A nanobody against a PadR N-terminal domain protein from Candidatus Campbellbacteria

Target sequence: MPIKNFLVLSILYSGQSKEVSEIYQILLLEYEIEISLSGLYVVINKMKKDKLIYSRYADGKKYVLTITQTGKEEFNETKKILEKVFSKIY

Starting nanobody: QVQLVESGGGLVQPGGRLRLSCAASGFTFSRALMQWYRQSPGTERELVAAIASKGGRTDYGDSVKGRFTISRDNAKTTVYLEMNSLKPEDTATYYCSAIFRNPTYWGRGTQVTVSS

Predicted starting complex, target first:
Amino acid sequence: MPIKNFLVLSILYSGQSKEVSEIYQILLLEYEIEISLSGLYVVINKMKKDKLIYSRYADGKKYVLTITQTGKEEFNETKKILEKVFSKIY
Amino acid sequence: QVQLVESGGGLVQPGGRLRLSCAASGFTFSRALMQWYRQSPGTERELVAAIASKGGRTDYGDSVKGRFTISRDNAKTTVYLEMNSLKPEDTATYYCSAIFRNPTYWGRGTQVTVSS
Repeated sequence: MPIKNFLVLSILYSGQSKEVSEIYQILLLEYEIEISLSGLYVVINKMKKDKLIYSRYADGKKYVLTITQTGKEEFNETKKILEKVFSKIY
Repeated sequence: QVQLVESGGGLVQPGGRLRLSCAASGFTFSRALMQWYRQSPGTERELVAAIASKGGRTDYGDSVKGRFTISRDNAKTTVYLEMNSLKPEDTATYYCSAIFRNPTYWGRGTQVTVSS
């Protein structure tokens, strides 16, 4: 899994929906990821095509992203691999 | 309960300066990503500035880069927007916003008017 996909899934993992702008600001400022807004849209569009996330129209005016069950499963699989990697380093 | 209270808005001449403050309460301020948005009548709300919870990293809208500075004081649970070289195009209602887990929290806004 690309690292940016993993980070987007982590932001959405609780099942709460988020606007693209919220995901962008979290990636840029909290995770310190170098990404353009257009670059984030490319990542998101591929993740939607791969059925890891979906979009919906919320509150009549906002498009929001939500994690799918497939997205949670792939996040958890990647998380388990990373946990094993870190446990072998220490 | 979450509260975000903006202050420091007003009328200022072009080329002038203002400092906005946003006093926050009801959440763990030091863990929140803080933002300033603005909106003029008939337009979409736009990002002005954002600052990481730890205070080191910032982002700015293209139209305000080099003129505005966001900062935060975690001891006072306050975020600031220093606005310099103000232009008529900066006239808007300015909103403080906090991202702390879910949901995003919003203030009531403060008016900034730049006019000769």

The binder begins against a target helix bearing Glu22, Gln25, Ile26, Leu28, Leu29 and Glu30, with residues from all three CDRs in contact. Numbering is sequential along each chain and follows no antibody scheme, and every substitution is in the binder. All structures and outcomes here are computed, and none has been measured.

Step 1. L33D, I51R and S53F are made together. Leu33 (CDR1) lies against target Gln25, Leu29 and Glu30, while in CDR2 Ile51 grazes target Leu29 and Ser53 hydrogen-bonds to Glu30. Introducing all three greatly decreases predicted affinity. No reliable pose emerges. Placing charges by a nonpolar patch and removing a hydroxyl could each contribute, but their effects cannot be separated.

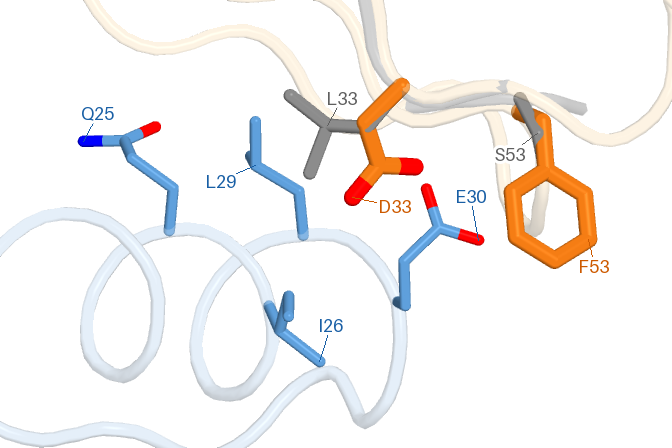
L33D and S53F laid onto the earlier pose by target Gln25, Ile26, Leu29 and Glu30, with old side chains gray, new ones orange and target residues blue. Each close-up shows one of several predicted models, with close polar atoms joined by dashes; only those that persist from model to model count as bonds in the text.

Step 2. S53D alone replaces the serine that bonds to target Glu30 through both backbone and side chain. Compared with the starting design, it is predicted to reduce affinity. The binder finds no convincing placement, plausibly because the two carboxylates repel.

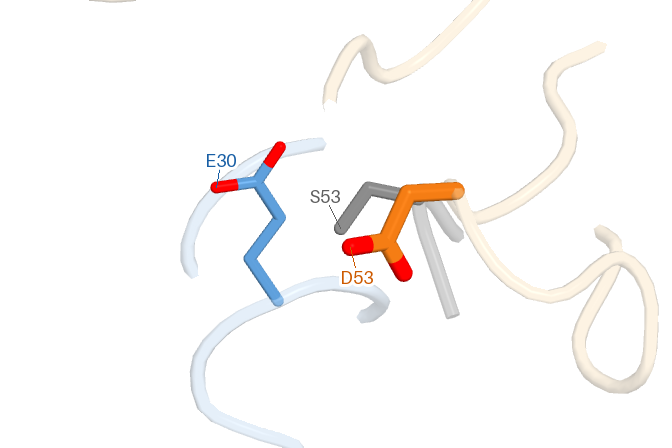
S53D beside target Glu30.

Step 3. L33I reshapes the side chain resting on target Gln25, Leu29 and Glu30. It yields a binder expected to grip more firmly, and is carried forward. Isoleucine keeps these contacts and adds target Ile26, which may improve nonpolar packing in this setting.

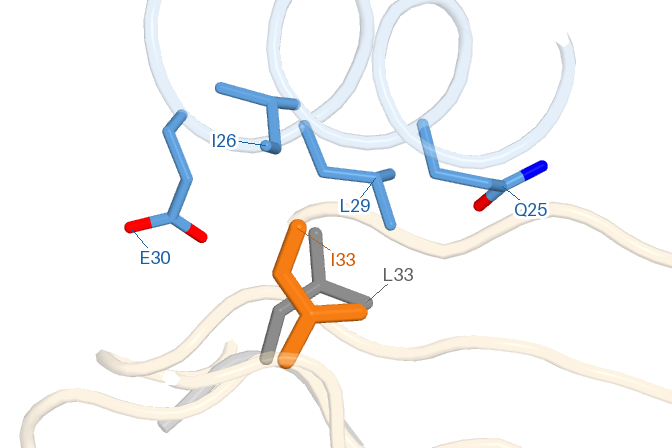
L33I with target Gln25, Ile26, Leu29 and Glu30.

Step 4. A52L enlarges a CDR2 residue that sits against target Leu29. What it produces is much weaker modelled binding. No dependable pose is found, suggesting that a space suited to a methyl group cannot take leucine.

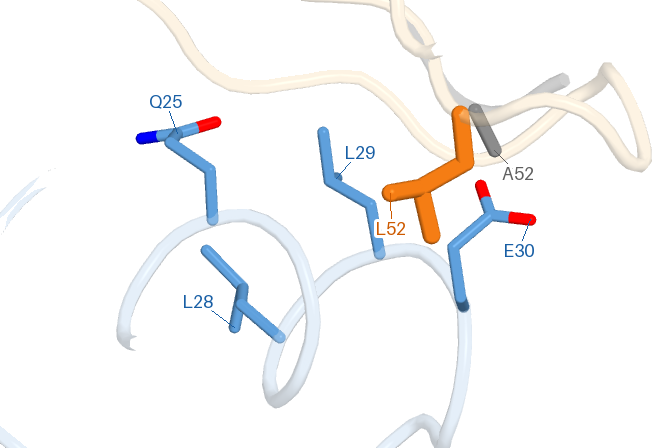
A52L laid onto the earlier pose near target Gln25, Leu28, Leu29 and Glu30.

Step 5. I33L restores leucine against target Gln25, Ile26, Leu29 and Glu30, alongside N102H and P103Y in CDR3. Asn102 touches target Gln16, and Pro103 has no consistent partner. Introducing the three increases predicted affinity, and all are kept. Leu33 holds the same four contacts, and Tyr103 meets target Gln16. His102 nestles against target Ser10, Ile11 and Tyr31, hydrogen-bonding to Tyr31 and the Ser10 backbone and, through its own backbone, to Lys18. In the framework, Tyr37 gains a hydrogen bond to target Ser21 and Arg45 a salt bridge to Glu19, though Arg45 also nears the like-charged target Lys62. Binder Ile99 loses target Glu22. The broader interface probably explains the gain, which cannot be credited to one substitution.

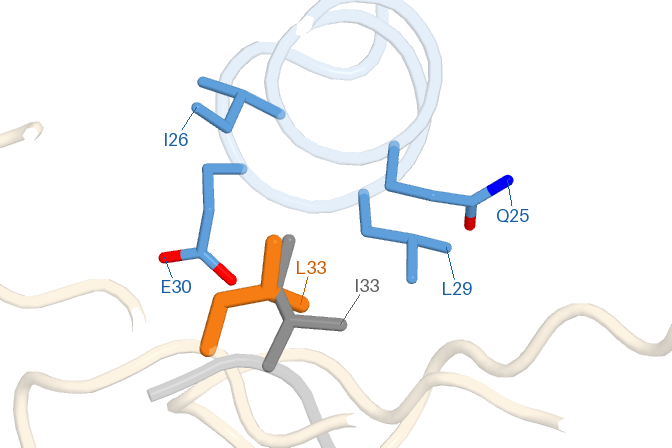
I33L with target Gln25, Ile26, Leu29 and Glu30.

Step 6. L33F puts an aromatic ring where leucine meets target Gln25, Ile26, Leu29 and Glu30. Compared with the best design so far, it is predicted to reduce affinity sharply. Phenylalanine touches the same residues, but binder Asp59 loses target Leu28. The bulkier ring may disturb how CDR2 sits on the helix.

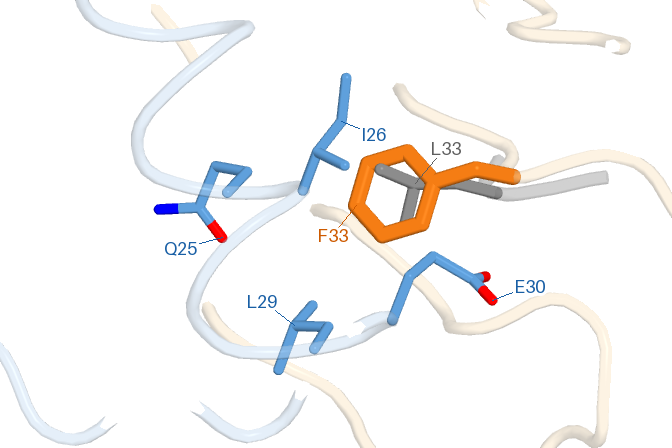
L33F with target Gln25, Ile26, Leu29 and Glu30.

Step 7. S53Y replaces the small hydrogen-bonding partner of target Glu30. It yields a binder expected to grip less firmly. Tyrosine only brushes Glu30, which bonds to binder His102 instead. Binder Leu33 loses target Gln25 and Glu30, and Ala52 loses Leu29, so the ring probably pushes its neighbors away.

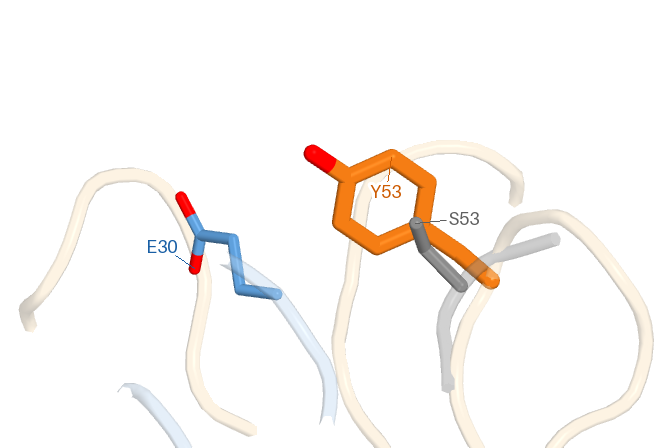
S53Y beside target Glu30.

Step 8. D59Q alters a CDR2 aspartate that hydrogen-bonds to target Gln25 and lies against both it and Leu28. The result is weaker computed binding. Glutamine still touches Gln25, but the hydrogen bond and Leu28 contact disappear. A short carboxylate seems better placed to accept that bond than a longer, neutral amide.

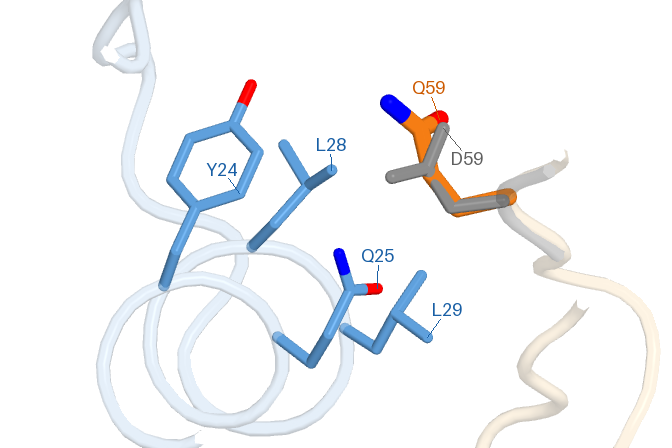
D59Q with target Tyr24, Gln25, Leu28 and Leu29.

Step 9. Y103N removes the CDR3 ring resting on target Gln16. Introducing it decreases predicted affinity. Asparagine hydrogen-bonds to target Ser14 instead, which apparently does not repay the loss of a broad packing surface on this loop.

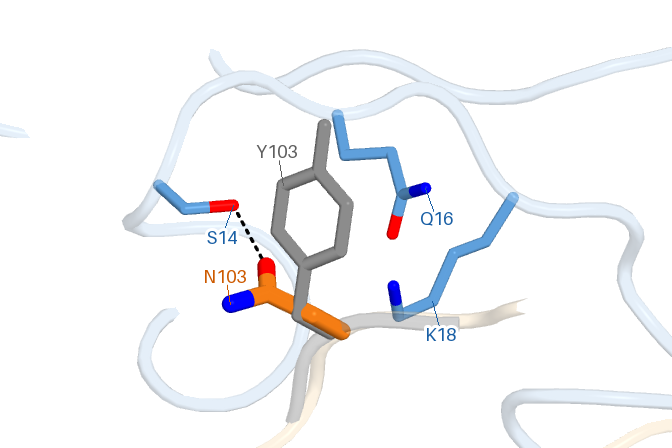
Y103N with target Ser14, Gln16 and Lys18.

Step 10. I99M lengthens the CDR3 side chain that contacts target Ile26. It is predicted to reduce affinity greatly relative to the best design so far. Methionine retains Ile26 and adds target Glu22, and binder His102 also reaches Ile26. These contacts do not explain the loss, though methionine's flexibility may carry a cost.

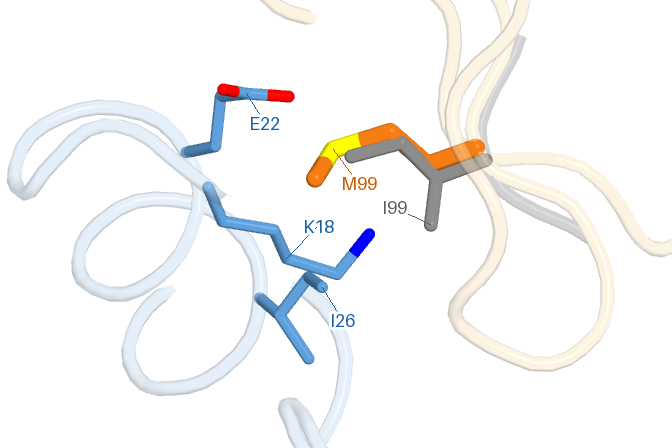
I99M with target Lys18, Glu22 and Ile26.

Step 11. A50S and I51L in CDR2 accompany H102Q. Ala50 touches target Gln25, Ile51 skims Leu29, and His102 engages Ser10, Ile11, Lys18 and Tyr31. The trio yields a binder expected to grip far less firmly. Ser50 hydrogen-bonds to Gln25, Leu51 remains marginal, and Gln102 keeps Ser10 and Lys18 but loses Ile11 and Tyr31. Binder Tyr37 loses its bond to target Ser21, and Tyr103 moves from Gln16 to Ser14. Reduced packing at position 102 may contribute, but no single cause is isolated.

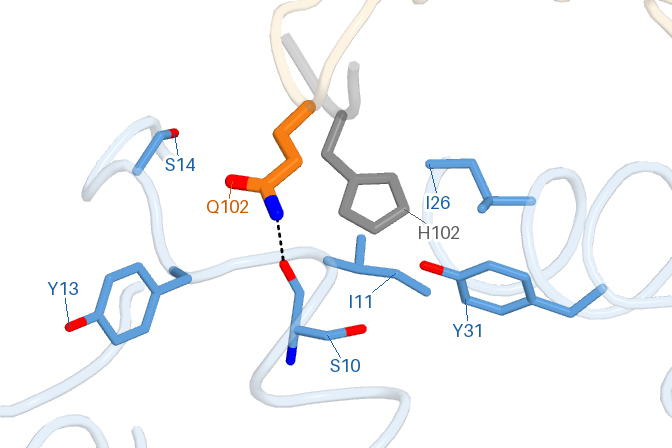
H102Q with target Ser10, Ile11, Tyr13, Ser14, Ile26 and Tyr31.

Step 12. H102L replaces the histidine that contacts target Ser10, Ile11, Lys18 and Tyr31. What it produces is essentially unaltered predicted binding, and histidine stays. Leucine keeps the backbone bond to Lys18 and lies against target Ile11 and Ile26. Nonpolar packing appears to compensate for the lost bonds to Ser10 and Tyr31.

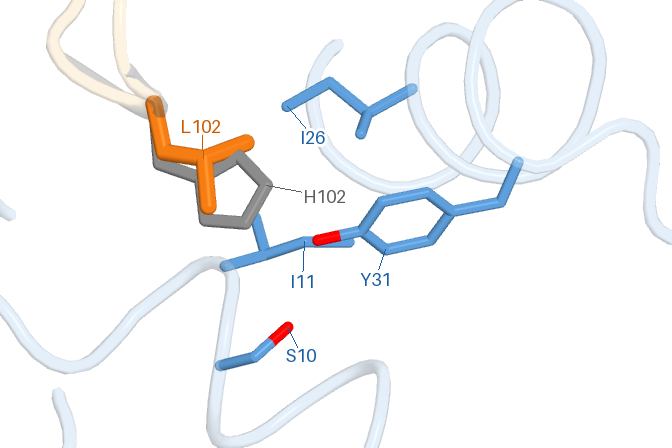
H102L with target Ser10, Ile11, Ile26 and Tyr31.

Step 13. D59L makes the residue contacting target Gln25 and Leu28 nonpolar. Introducing it decreases modelled affinity. Leucine scarcely reaches target Gln25 and Leu29. Binder Gln35 and Tyr37 now bond to Gln25, and His102 touches target Ile26, but Tyr37 loses Ser21 and Ala50 loses Gln25. The rearrangement seems a poor replacement for the aspartate's hydrogen bond.

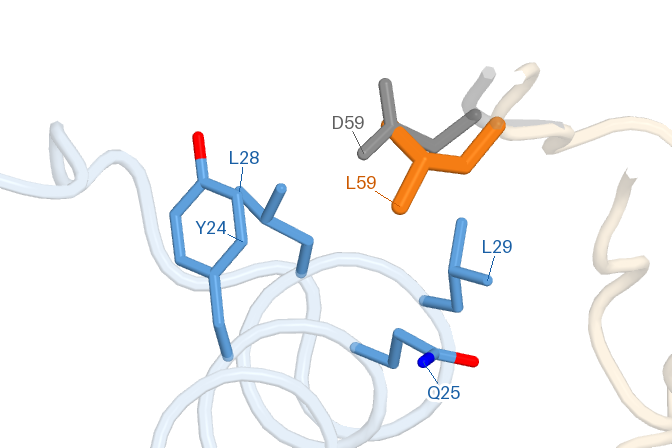
D59L with target Tyr24, Gln25, Leu28 and Leu29.

Step 14. L33I returns, now alongside His102 and Tyr103, replacing the leucine on target Gln25, Ile26, Leu29 and Glu30. Compared with the best design so far, it is predicted to reduce affinity markedly. Isoleucine misses Gln25, binder Ser53 loses both bonds to Glu30, and Arg45 loses its salt bridge to target Glu19. Binder His102 picks up Ile26 and Glu30, and Tyr103 picks up target Ser14. The contrast with step 3 suggests that the preferred shape here depends on CDR3. Leucine already contacts Ile26 in this setting, so isoleucine no longer offers that advantage.

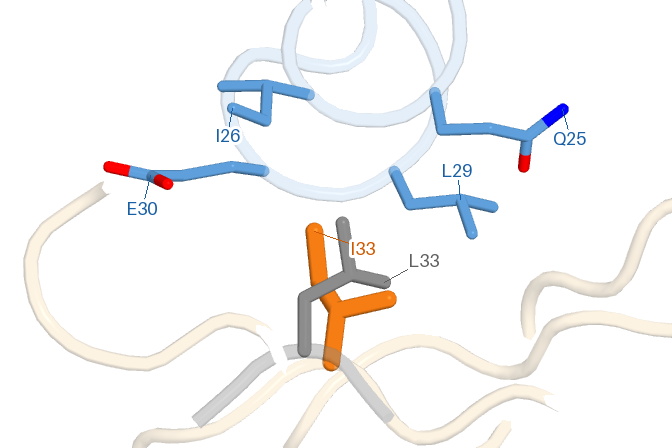
L33I with target Gln25, Ile26, Leu29 and Glu30.

Step 15. D59F exchanges the aspartate at target Gln25 and Leu28 for an aromatic residue. It yields a binder expected to grip much less firmly. Phenylalanine touches Gln25 but cannot hydrogen-bond through its ring, and Leu28 is lost, as is the bond from binder Tyr37 to target Ser21. Added bulk probably compounds the loss of the polar anchor.

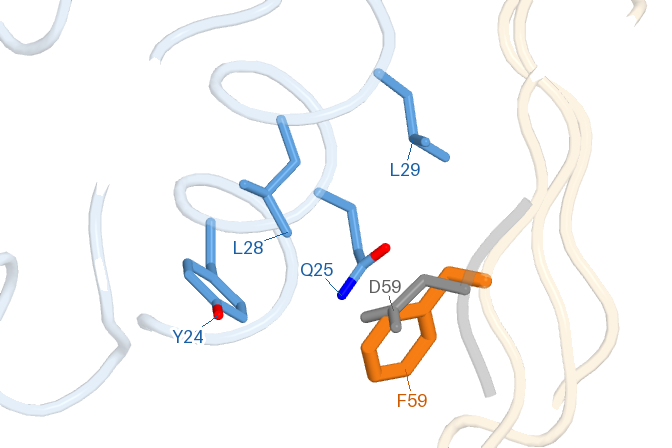
D59F with target Tyr24, Gln25, Leu28 and Leu29.

Step 16. T104S removes a methyl group from the CDR3 residue that hydrogen-bonds to target Lys18 and Glu22 and, through its backbone, to Gln16. The result is tighter predicted binding, and serine is carried forward. All three bonds persist. Binder Tyr37 now also packs against target Ser21 and Trp106 against Glu22, while Tyr103 shifts from Gln16 to Ser14. The smaller side chain may let the framework settle closer.

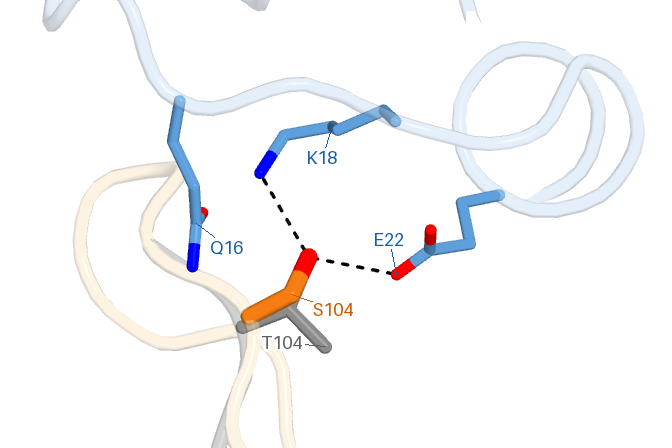
T104S with target Gln16, Lys18 and Glu22.

Step 17. S104N places an amide where serine bonds to target Gln16, Lys18 and Glu22. Introducing it greatly decreases predicted affinity. Asparagine keeps these bonds and adds packing on Gln16, but binder Tyr37 loses target Ser21 and Arg45 loses its salt bridge to Glu19. The larger residue probably holds the framework away.

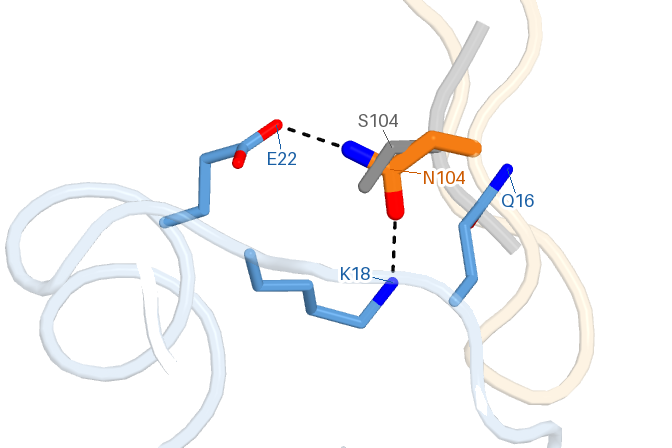
S104N with target Gln16, Lys18 and Glu22.

The best design overall comes from step 16 and differs from the start by N102H, P103Y and T104S. It is predicted to bind far better than the starting design, with moderate confidence in the modelled interface.

Final sequence: QVQLVESGGGLVQPGGRLRLSCAASGFTFSRALMQWYRQSPGTERELVAAIASKGGRTDYGDSVKGRFTISRDNAKTTVYLEMNSLKPEDTATYYCSAIFRHYSYWGRGTQVTVSS

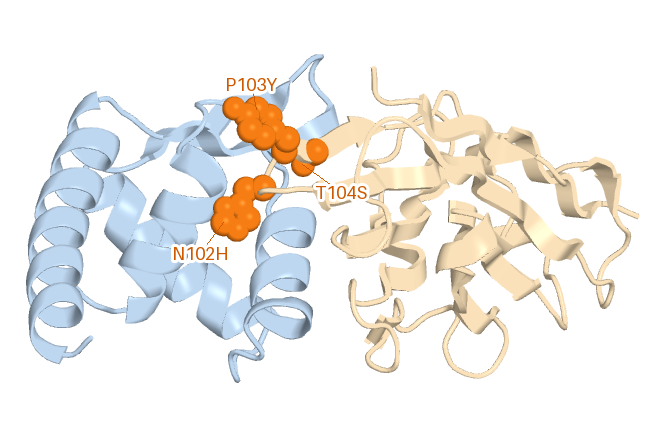
The final complex, with the target pale blue, the binder pale orange and side chains that differ from the start as orange spheres.

Along the target helix from Gln25 to Glu30, the predictions favor compact binder side chains: leucine at 33 with this CDR3, alanine at 52 against Leu29, and isoleucine at 99 against Ile26. Short polar residues anchor this patch, with Ser53 bonding to target Glu30 and Asp59 to Gln25. Binder Arg57, never varied, adds a salt bridge to target Glu32.

In CDR3, the predictions favor histidine or leucine at 102 against target Ile11, tyrosine over asparagine at 103, and a small hydroxyl residue at 104 for target Lys18 and Glu22. Framework Tyr37, Arg45 and Trp106 extend the interface to target Ser21, Glu19 and Glu22. The models disfavor extra bulk at 33, 52, 53 and 104, an acid facing target Glu30, methionine at 99, and every replacement tried for Asp59. A new local contact is a poor guide by itself, since several substitutions gain one while contacts elsewhere are lost.